# Substitutions in a minibinder against a Desulfocurvibacter africanus response regulator

The target was the CheY-like receiver domain and winged-helix DNA-binding domain containing response regulator from Desulfocurvibacter africanus.

Target sequence, possibly a single domain: MSDKPVCFVIEDEPIYVAIITEVLEKMNYQTVAAHSEKEAMSLLPRIDPALIVVDMHLHGRPRGLEIIRIIRGRSKRLGSVPIIGVSAADLCDLRPAGGNAEMNAFVSKLHLVQGLAEAVQKVA

Starting minibinder: GDEDILRDIAELFAQLEAVIESGSNKQEVLKEKLKKIKEEYGDEYKEFFDDLLKMVDDKDMTEEQWKKLYKKVKSFARRVLRRYRRQ

Folding the sequences together gives this model.
């Protein structure tokens, strides 16, 4: 059994799950992936994540911010866990007025490998 | 290696998602990325990359052409991923 910190990955597209997992495991995380919002809510009570990565679009819908809000509301500990949002869209196109207080970093899928590695170092 | 092509294909796929979701269109950037992928990995999938390059060579691609390209790259990405997982 690994004593590595757990990253919870919420992403419906398998190719992105594979890339995210590769990056995080090279950074000494073990990963748990949920491929839908429903799966994410089912798994979340069973894990103790040190880091969460959320695709801002799941199944083509912009569900990421609402998912993050739900996670933050589950407990005091989850209220402060680092959360990284990932998206193919530009951050300016996604960020609502008033900022992004719910997520700790944002990573473009156009530069996923380097961007995710940098974001993890920044927030963890 | 197989990790490198997976990463390059994932970034290509993200470029296409950006075009379809937000209307950001950098057709020349996409074409240059395809040429680089073909040069590095094309022996194994030469016909596929040649077909993609023909598709992006059209002037002023329509929304239908972008969606067709997206579907082809998605199918290819999943094929590459299955091969990667066998290792």
């Amino acid at each position: 059994m690994s004593d590595k910190p757990v990253c919870f990955v919420i992403e419906d597209e398998p190719i992105y799950v594979a890339i995210i997992t590769e990056v995080l495991e090279k950074m000494n995380y073990q990963t748990v992936a949920a491929h839908s919002e429903k799966e994410a809510m089912s798994l979340l009570p069973r894990i103790d994540p040190a880091l969460i990565v959320v695709d801002m679009h799941l199944h083509g819908r912009p569900r990421g911010l609402e998912i993050i809000r739900i996670i933050r509301g589950r407990s005091k500990r989850l209220g402060s866990v680092p959360i990284i949002g990932v998206s193919a869209a530009d951050l300016c196109d996604l960020r609502p007025a008033g900022g992004n207080a719910e997520m700790n970093a944002f990573v473009s899928k156009l530069h996923l490998v380097q961007g995710l590695a940098e974001a993890v170092q920044k927030v963890a | 290696g197989d990790e490198d092509i997976l990463r390059d294909i994932a970034e290509l796929f993200a470029q296409l998602e950006a075009v379809i979701e937000s209307g950001s269109n950098k057709q020349e950037v996409l074409k240059e990325k395809l040429k680089k992928i073909k040069e590095e990995y094309g022996d194994e999938y030469k016909e596929f990359f040649d077909d993609l390059l023909k598709m992006v060579d059209d002037k002023d691609m329509t929304e239908e052409q972008w969606k067709k390209l997206y579907k082809k790259v998605k199918s290819f990405a999943r094929r590459v991923l299955r091969r990667y997982r066998r290792q």

All structures, and all judgments of whether binding rose, fell or held, were computed rather than measured.

## A14T

Binder A14, on helix 1, lay against target Y16, K109 and L110 and hydrogen-bonded to Y16 through its backbone. The A14T mutant was predicted to perform worse than the reference, meaning the best design so far, here the starting sequence.

Threonine hydrogen-bonded to target Y16 and the K109 backbone, but binder R7 lost its salt bridge to target E22. A branched side chain may have fitted this spot poorly and disturbed the helix's other contacts. Alanine stayed.

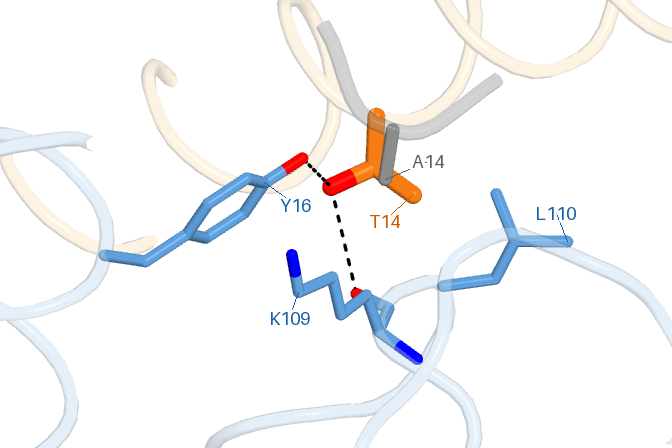
A14T beside target Y16, K109 and L110, with the old side chain gray, the new one orange and target residues blue. Dashes in these pictures mark polar contacts in a single prediction; only those that persist from model to model count as bonds in the text.

## E3R

Binder E3, early in helix 1, formed a salt bridge with target K26 but sat near the like charge of target E22. Applied to the reference, E3R favored binding in the prediction and was kept.

Arginine reversed the arrangement, pairing with E22 while sitting near K26. Of these two target charges, E22 was apparently the more useful one to complement.

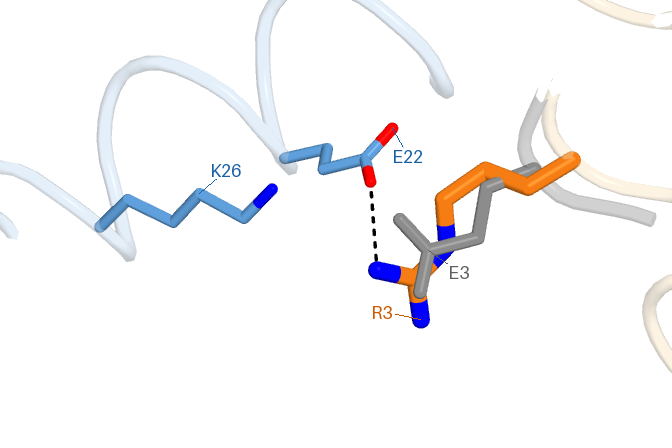
E3R with target E22 and K26.

## A14G and K74E

Binder A14 rested on target K109 and L110, while K74, on binder helix 4, only grazed target E13. The model suggested that A14G with K74E left affinity far lower than before, so neither was kept.

Glycine preserved the backbone hydrogen bond to target Y16 but lost alanine's packing, and the new glutamate put a negative charge near target E13. Either the missing methyl group or the repulsion could have been responsible.

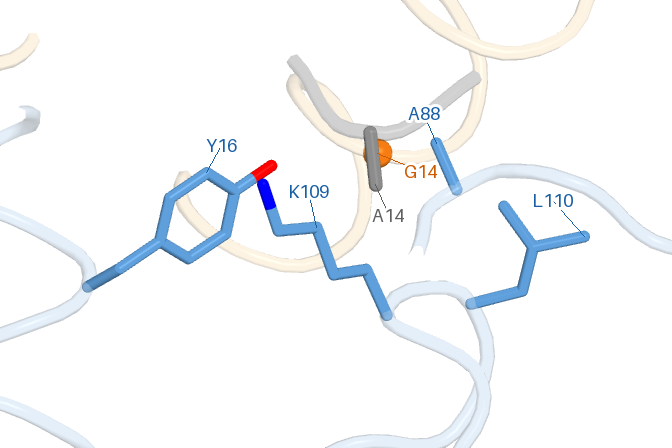
A14G among target Y16, A88, K109 and L110.

## F13L and K74R

Binder F13, on helix 1, contacted target E13 and Y16, and binder K74 hardly reached E13. The binder bearing F13L and K74R was predicted to engage the target more tightly than the reference did, and replaced it.

Leucine retained both of the ring's partners, and arginine settled against target E13. Binder A77 and L81 also gained contact with target I15 and A18, respectively. A smaller residue at position 13 may have let helix 4 sit closer, although the two substitutions were not tested separately.

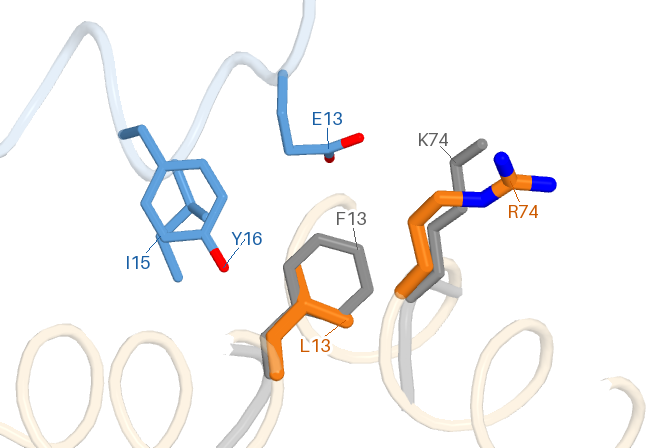
F13L and K74R near target E13, I15 and Y16.

## L81F

Binder L81, on helix 4, touched target P14 and A18. On this prediction, L81F made binding weaker, and leucine was retained.

Phenylalanine reached the same residues, while binder A77 lost contact with target I15. The ring probably added bulk without finding more surface to cover.

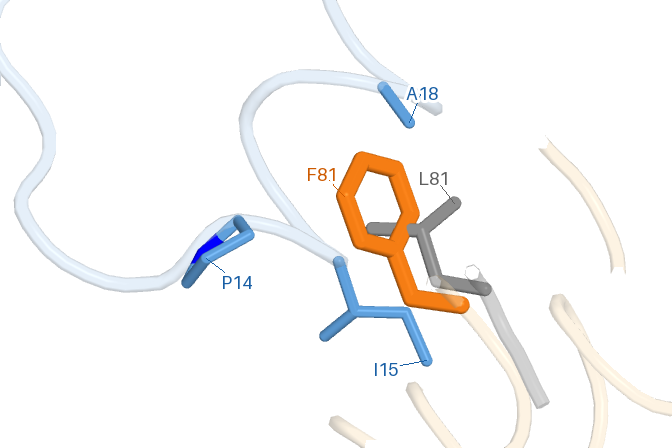
L81F beside target P14, I15 and A18.

## Q15Y and R74N

Binder Q15, on helix 1, leaned on target L110, and binder R74 on target E13. Against the target, the mutant with Q15Y and R74N was computed to perform worse than the reference and was dropped.

Tyrosine still touched target L110 and asparagine hydrogen-bonded to target E13, but binder L13 and A77 came away from target E13 and I15, respectively. The short amide may have been a poor replacement for arginine's long side chain, though the tyrosine could also have contributed.

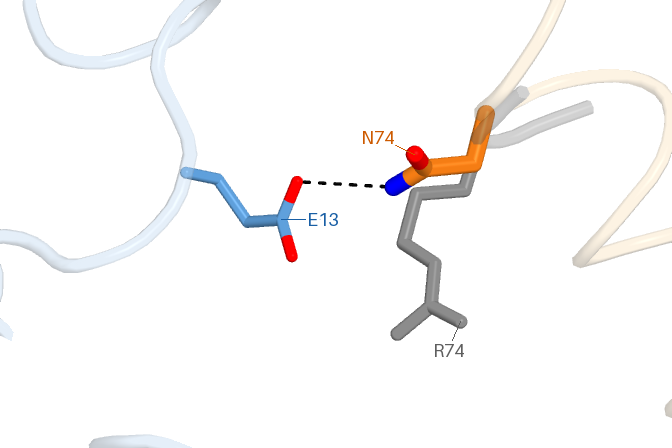
R74N next to target E13.

## E21M

Binder E21, farther along helix 1, lay against target H57. Applied to the reference, E21M was about binding-neutral in the model, so glutamate stayed.

Methionine kept that contact and extended to target A88 and A89. The extra packing brought no clear benefit, for reasons the contacts did not reveal.

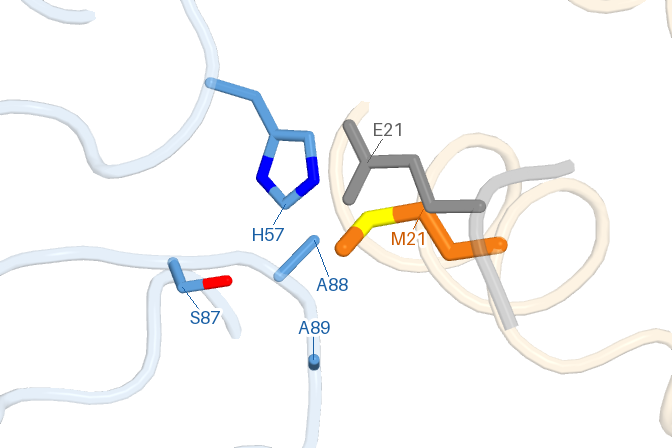
E21M with target H57, S87, A88 and A89.

## L6Y and L13I

On binder helix 1, L6 brushed target I15 and I19, and L13 sat against target E13 and Y16. The model put affinity far lower after L6Y and L13I, and both leucines were retained.

Tyrosine packed against both target isoleucines and hydrogen-bonded to target E22. However, binder I13 no longer touched target E13, and binder Q15 and A77 lost their packing too. The larger ring or isoleucine's branching near the backbone may have upset the fit.

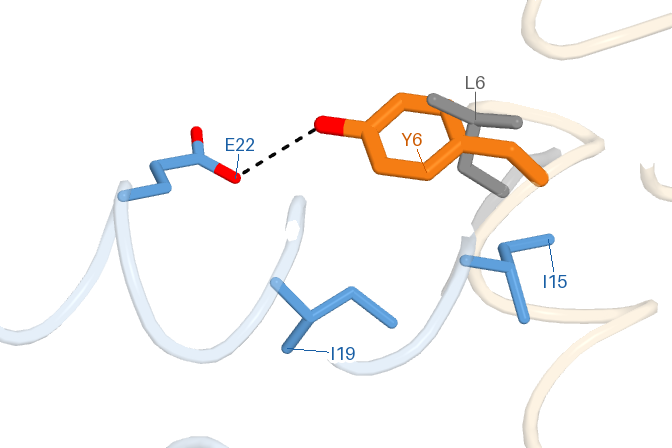
L6Y beside target I15, I19 and E22.

## R7E and A77L

Binder R7, on helix 1, paired with target E22, lay near target K26 and touched target V113. Binder A77, on helix 4, rested on target I15. With R7E and A77L, the binder was predicted to engage the target far less tightly than the reference did, and neither was adopted.

Glutamate kept only the V113 contact, while leucine reached target I15 and I19. The binder shifted, taking its I9 and A10 off target I15. Crowding at position 77 was a plausible cause, possibly compounded by the charge reversal.

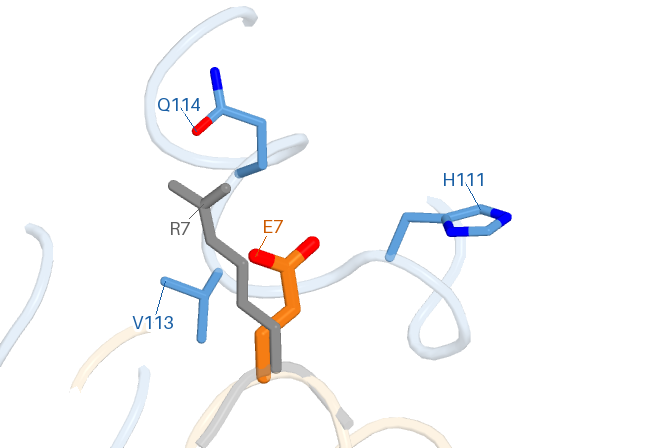
R7E near target H111, V113 and Q114, with the old binder laid onto the new pose.

## R7M, L13Y and E21N

In the reference, binder R7 bridged to target E22, binder L13 touched target E13 and Y16, and binder E21 met target H57. Together, R7M, L13Y and E21N were predicted to make binding weaker, leaving the reference unchanged.

Methionine traded arginine's contacts for target I19, and asparagine stayed on H57. Tyrosine added a hydrogen bond to target E13 and contact with target I15, but binder I9 lost its packing on I15, as did binder A10 and E17 on target Y16. The ring may have displaced its neighbors, though its effect was not isolated.

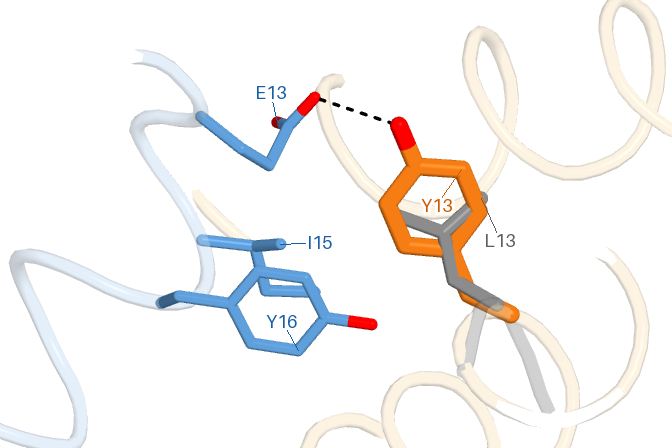
L13Y among target E13, I15 and Y16.

## R7L, A14Y and E21S

Binder A14 sat against target K109 with its backbone bonded to target Y16, while binder R7 and E21 met target E22 and H57, respectively. The mutant with R7L, A14Y and E21S performed far worse than the reference in the prediction and was set aside.

Leucine found target I19, serine had no lasting partner, and tyrosine spread over target A88, K109 and L110. Nearby, binder L13, Q15 and A18 all lost packing. As with threonine, position 14 seemed short of room, although the other substitutions may have added to the loss.

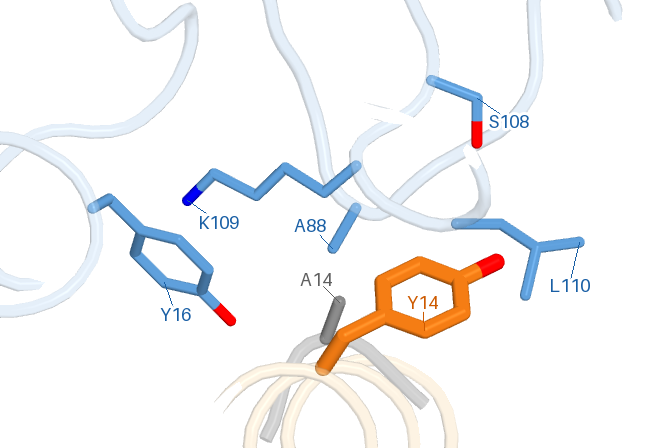
A14Y with target Y16, A88, S108, K109 and L110.

## I9F, E17V and R74Y

Binder E17, on helix 1, packed against and hydrogen-bonded to target Y16 and formed a salt bridge with target K109. Binder I9, on the same helix, touched target I15, and binder R74 touched target E13. Applied together, I9F, E17V and R74Y strongly disfavored predicted binding, and none was kept.

The mutant could not be placed reliably on the target, so there were no new contacts to interpret. Valine cannot make glutamate's polar interactions, which made E17V a reasonable suspect, but either new ring could also have interfered.

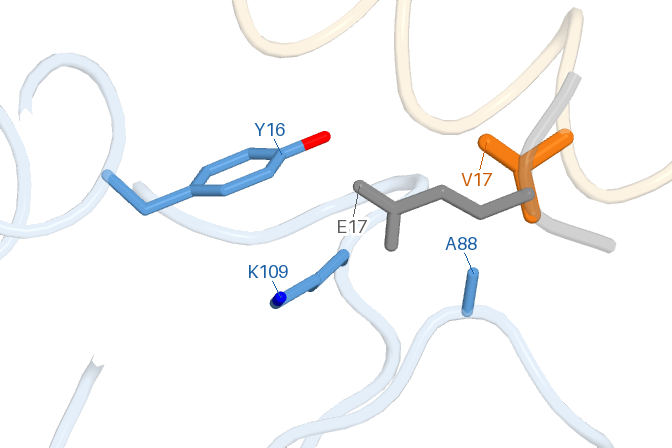
E17V with target Y16, A88 and K109.

## E21I and A77R

Binder E21 contacted target H57, and binder A77 contacted target I15. The model suggested that E21I with A77R left affinity far lower than before, so the reference stood.

Isoleucine remained on H57, while arginine touched I15 and formed a salt bridge with target E13. The binder moved, and its L81 left target A18. Both mutants with a larger residue at position 77 thus changed pose, which hinted at limited space there, though each carried another substitution.

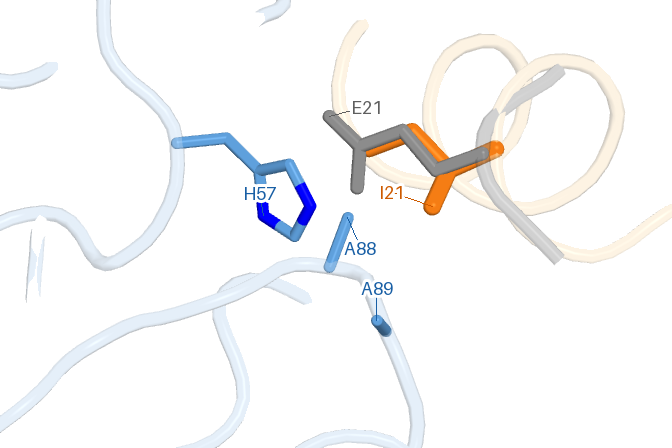
E21I near target H57, A88 and A89.

## R78Y

Binder R78, on helix 4, formed a salt bridge with target E13. The binder bearing R78Y was expected to hold the target less tightly than the reference did, and arginine stayed.

Tyrosine hydrogen-bonded to target E13 and lay across E13, P14 and I15. Meanwhile, binder I9 and A10 lost target I15, and binder L13 lost target Y16. The ring's gains seemed to come at the expense of helix 1, which may have mattered as much as the missing charge.

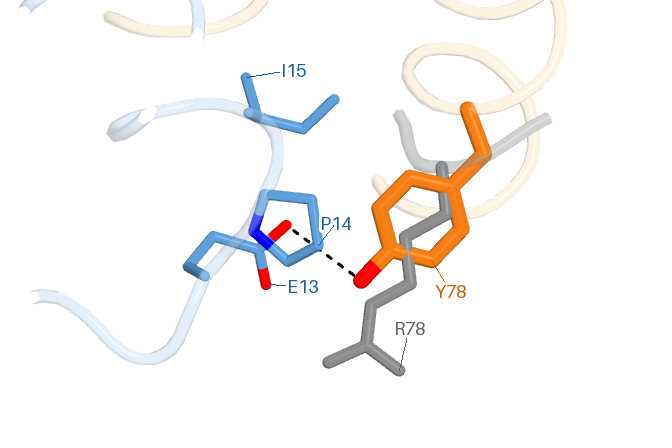
R78Y beside target E13, P14 and I15.

## R7M, E11I and Q15L

Binder R7 paired with target E22 and touched V113, but sat near the positive charge of target K26. Binder E11 and Q15, also on helix 1, both met target L110. On this prediction, R7M, E11I and Q15L made binding stronger, and the mutant became the reference.

Methionine lay on target I19 and leucine on target L110, which isoleucine only skimmed. Target E22 gained a hydrogen bond from binder Y84, although binder A10, A77 and L81 lost some packing. Nonpolar side chains probably suited I19 and L110 better than polar ones had. No single substitution could be credited, and R7M had also appeared in a mutant that fared worse.

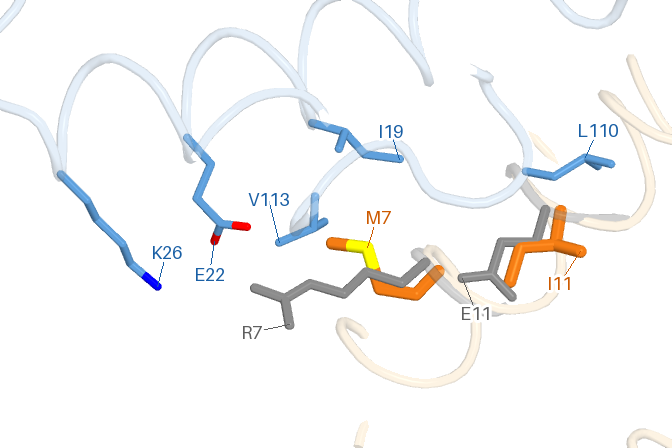
R7M and E11I with target I19, E22, K26, L110 and V113.

## M7I, L15M and R78E

Binder M7 and L15 covered target I19 and L110, respectively, and binder R78 paired with target E13. The mutant with M7I, L15M and R78E was predicted to perform about on par with the reference and was not carried forward.

Isoleucine touched target V113 instead, methionine scarcely reached L110, and glutamate had no stable target contact. New interactions may have compensated: binder A10 with target Y16, binder I11 with target L110, and a hydrogen bond from binder Y70 to target E13. The salt bridge at position 78 appeared dispensable in this combination.

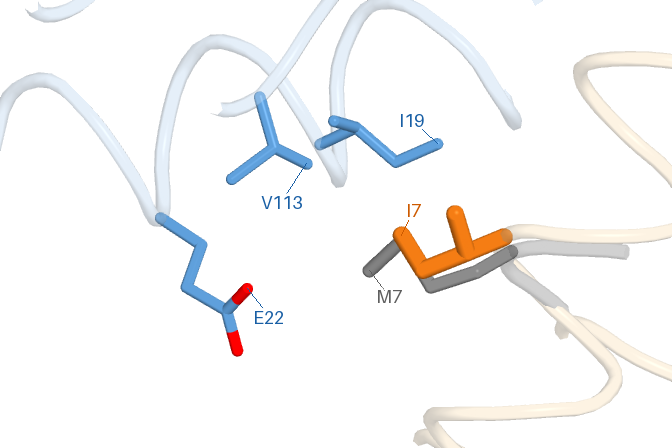
M7I near target I19, E22 and V113.

## L6Y, E21Y and R78N

Binder L6 touched target I15, binder E21 touched target H57, and binder R78 bridged to target E13. Applied to the reference, L6Y, E21Y and R78N disfavored modelled binding and were discarded.

Binder Y6 again packed against target I15 and I19 and hydrogen-bonded to E22, while binder Y84 lost its own bond to that glutamate. Binder Y21 reached target H57 and G60, and the asparagine just brushed target P14. Binder L13 also left target E13. The new contacts may have merely displaced useful ones, but the cause could not be narrowed to one substitution.

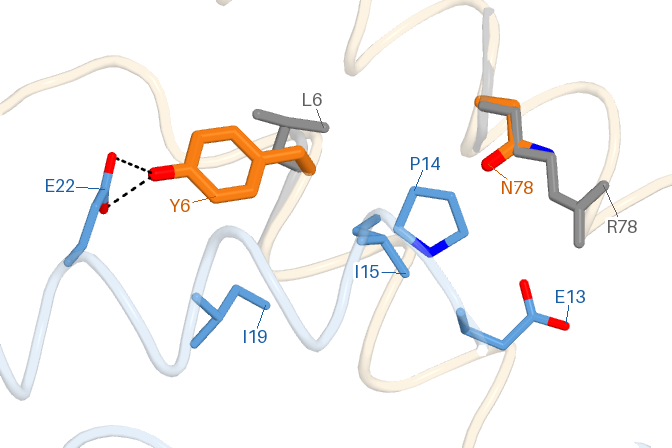
L6Y and R78N with target E13, P14, I15, I19 and E22.

## The resulting design

The best design carried E3R, R7M, E11I, F13L, Q15L and K74R. It was predicted to bind far better than the start, with a confidently modelled interface.

Final sequence: GDRDILMDIAILLALLEAVIESGSNKQEVLKEKLKKIKEEYGDEYKEFFDDLLKMVDDKDMTEEQWKKLYKKVRSFARRVLRRYRRQ

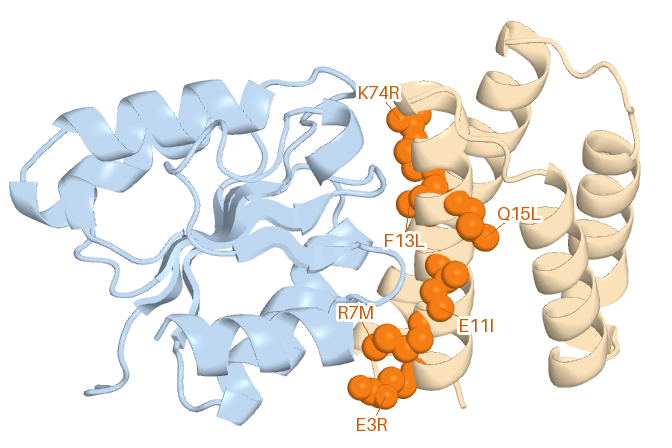
The final complex, with the target pale blue, the binder pale orange and side chains that differ from the start as orange spheres.

## What this target wants from a binder

The predictions favored a closely fitting helix 1 across target I15, Y16, K109 and L110. Binder L6, A10, L13 and A14 supplied compact nonpolar packing, and binder E17 complemented target Y16 and K109. Alanine was preferred at position 14: threonine alone fared worse, and mutants containing glycine or tyrosine there fared far worse.

Around that center, the predictions favored arginine at binder position 3 facing target E22 and, as a group, nonpolar residues at positions 7, 11 and 15 near target I19 and L110. On helix 4, binder R74 and R78 faced target E13, though R78 was replaceable in one combination. Binder L81 covered target P14, and binder Y84 hydrogen-bonded to target E22. Position 21 tolerated methionine without benefit.

The main thing to avoid appeared to be excess bulk. Aromatic rings at binder positions 78 and 81 each lowered predicted binding. Rings at 6 or 13, larger residues at 77 and the loss of E17 were disfavored too, but only in combination with other changes. New contacts at a substituted position often came with losses elsewhere, so the predictions favored side chains that left both helices well seated.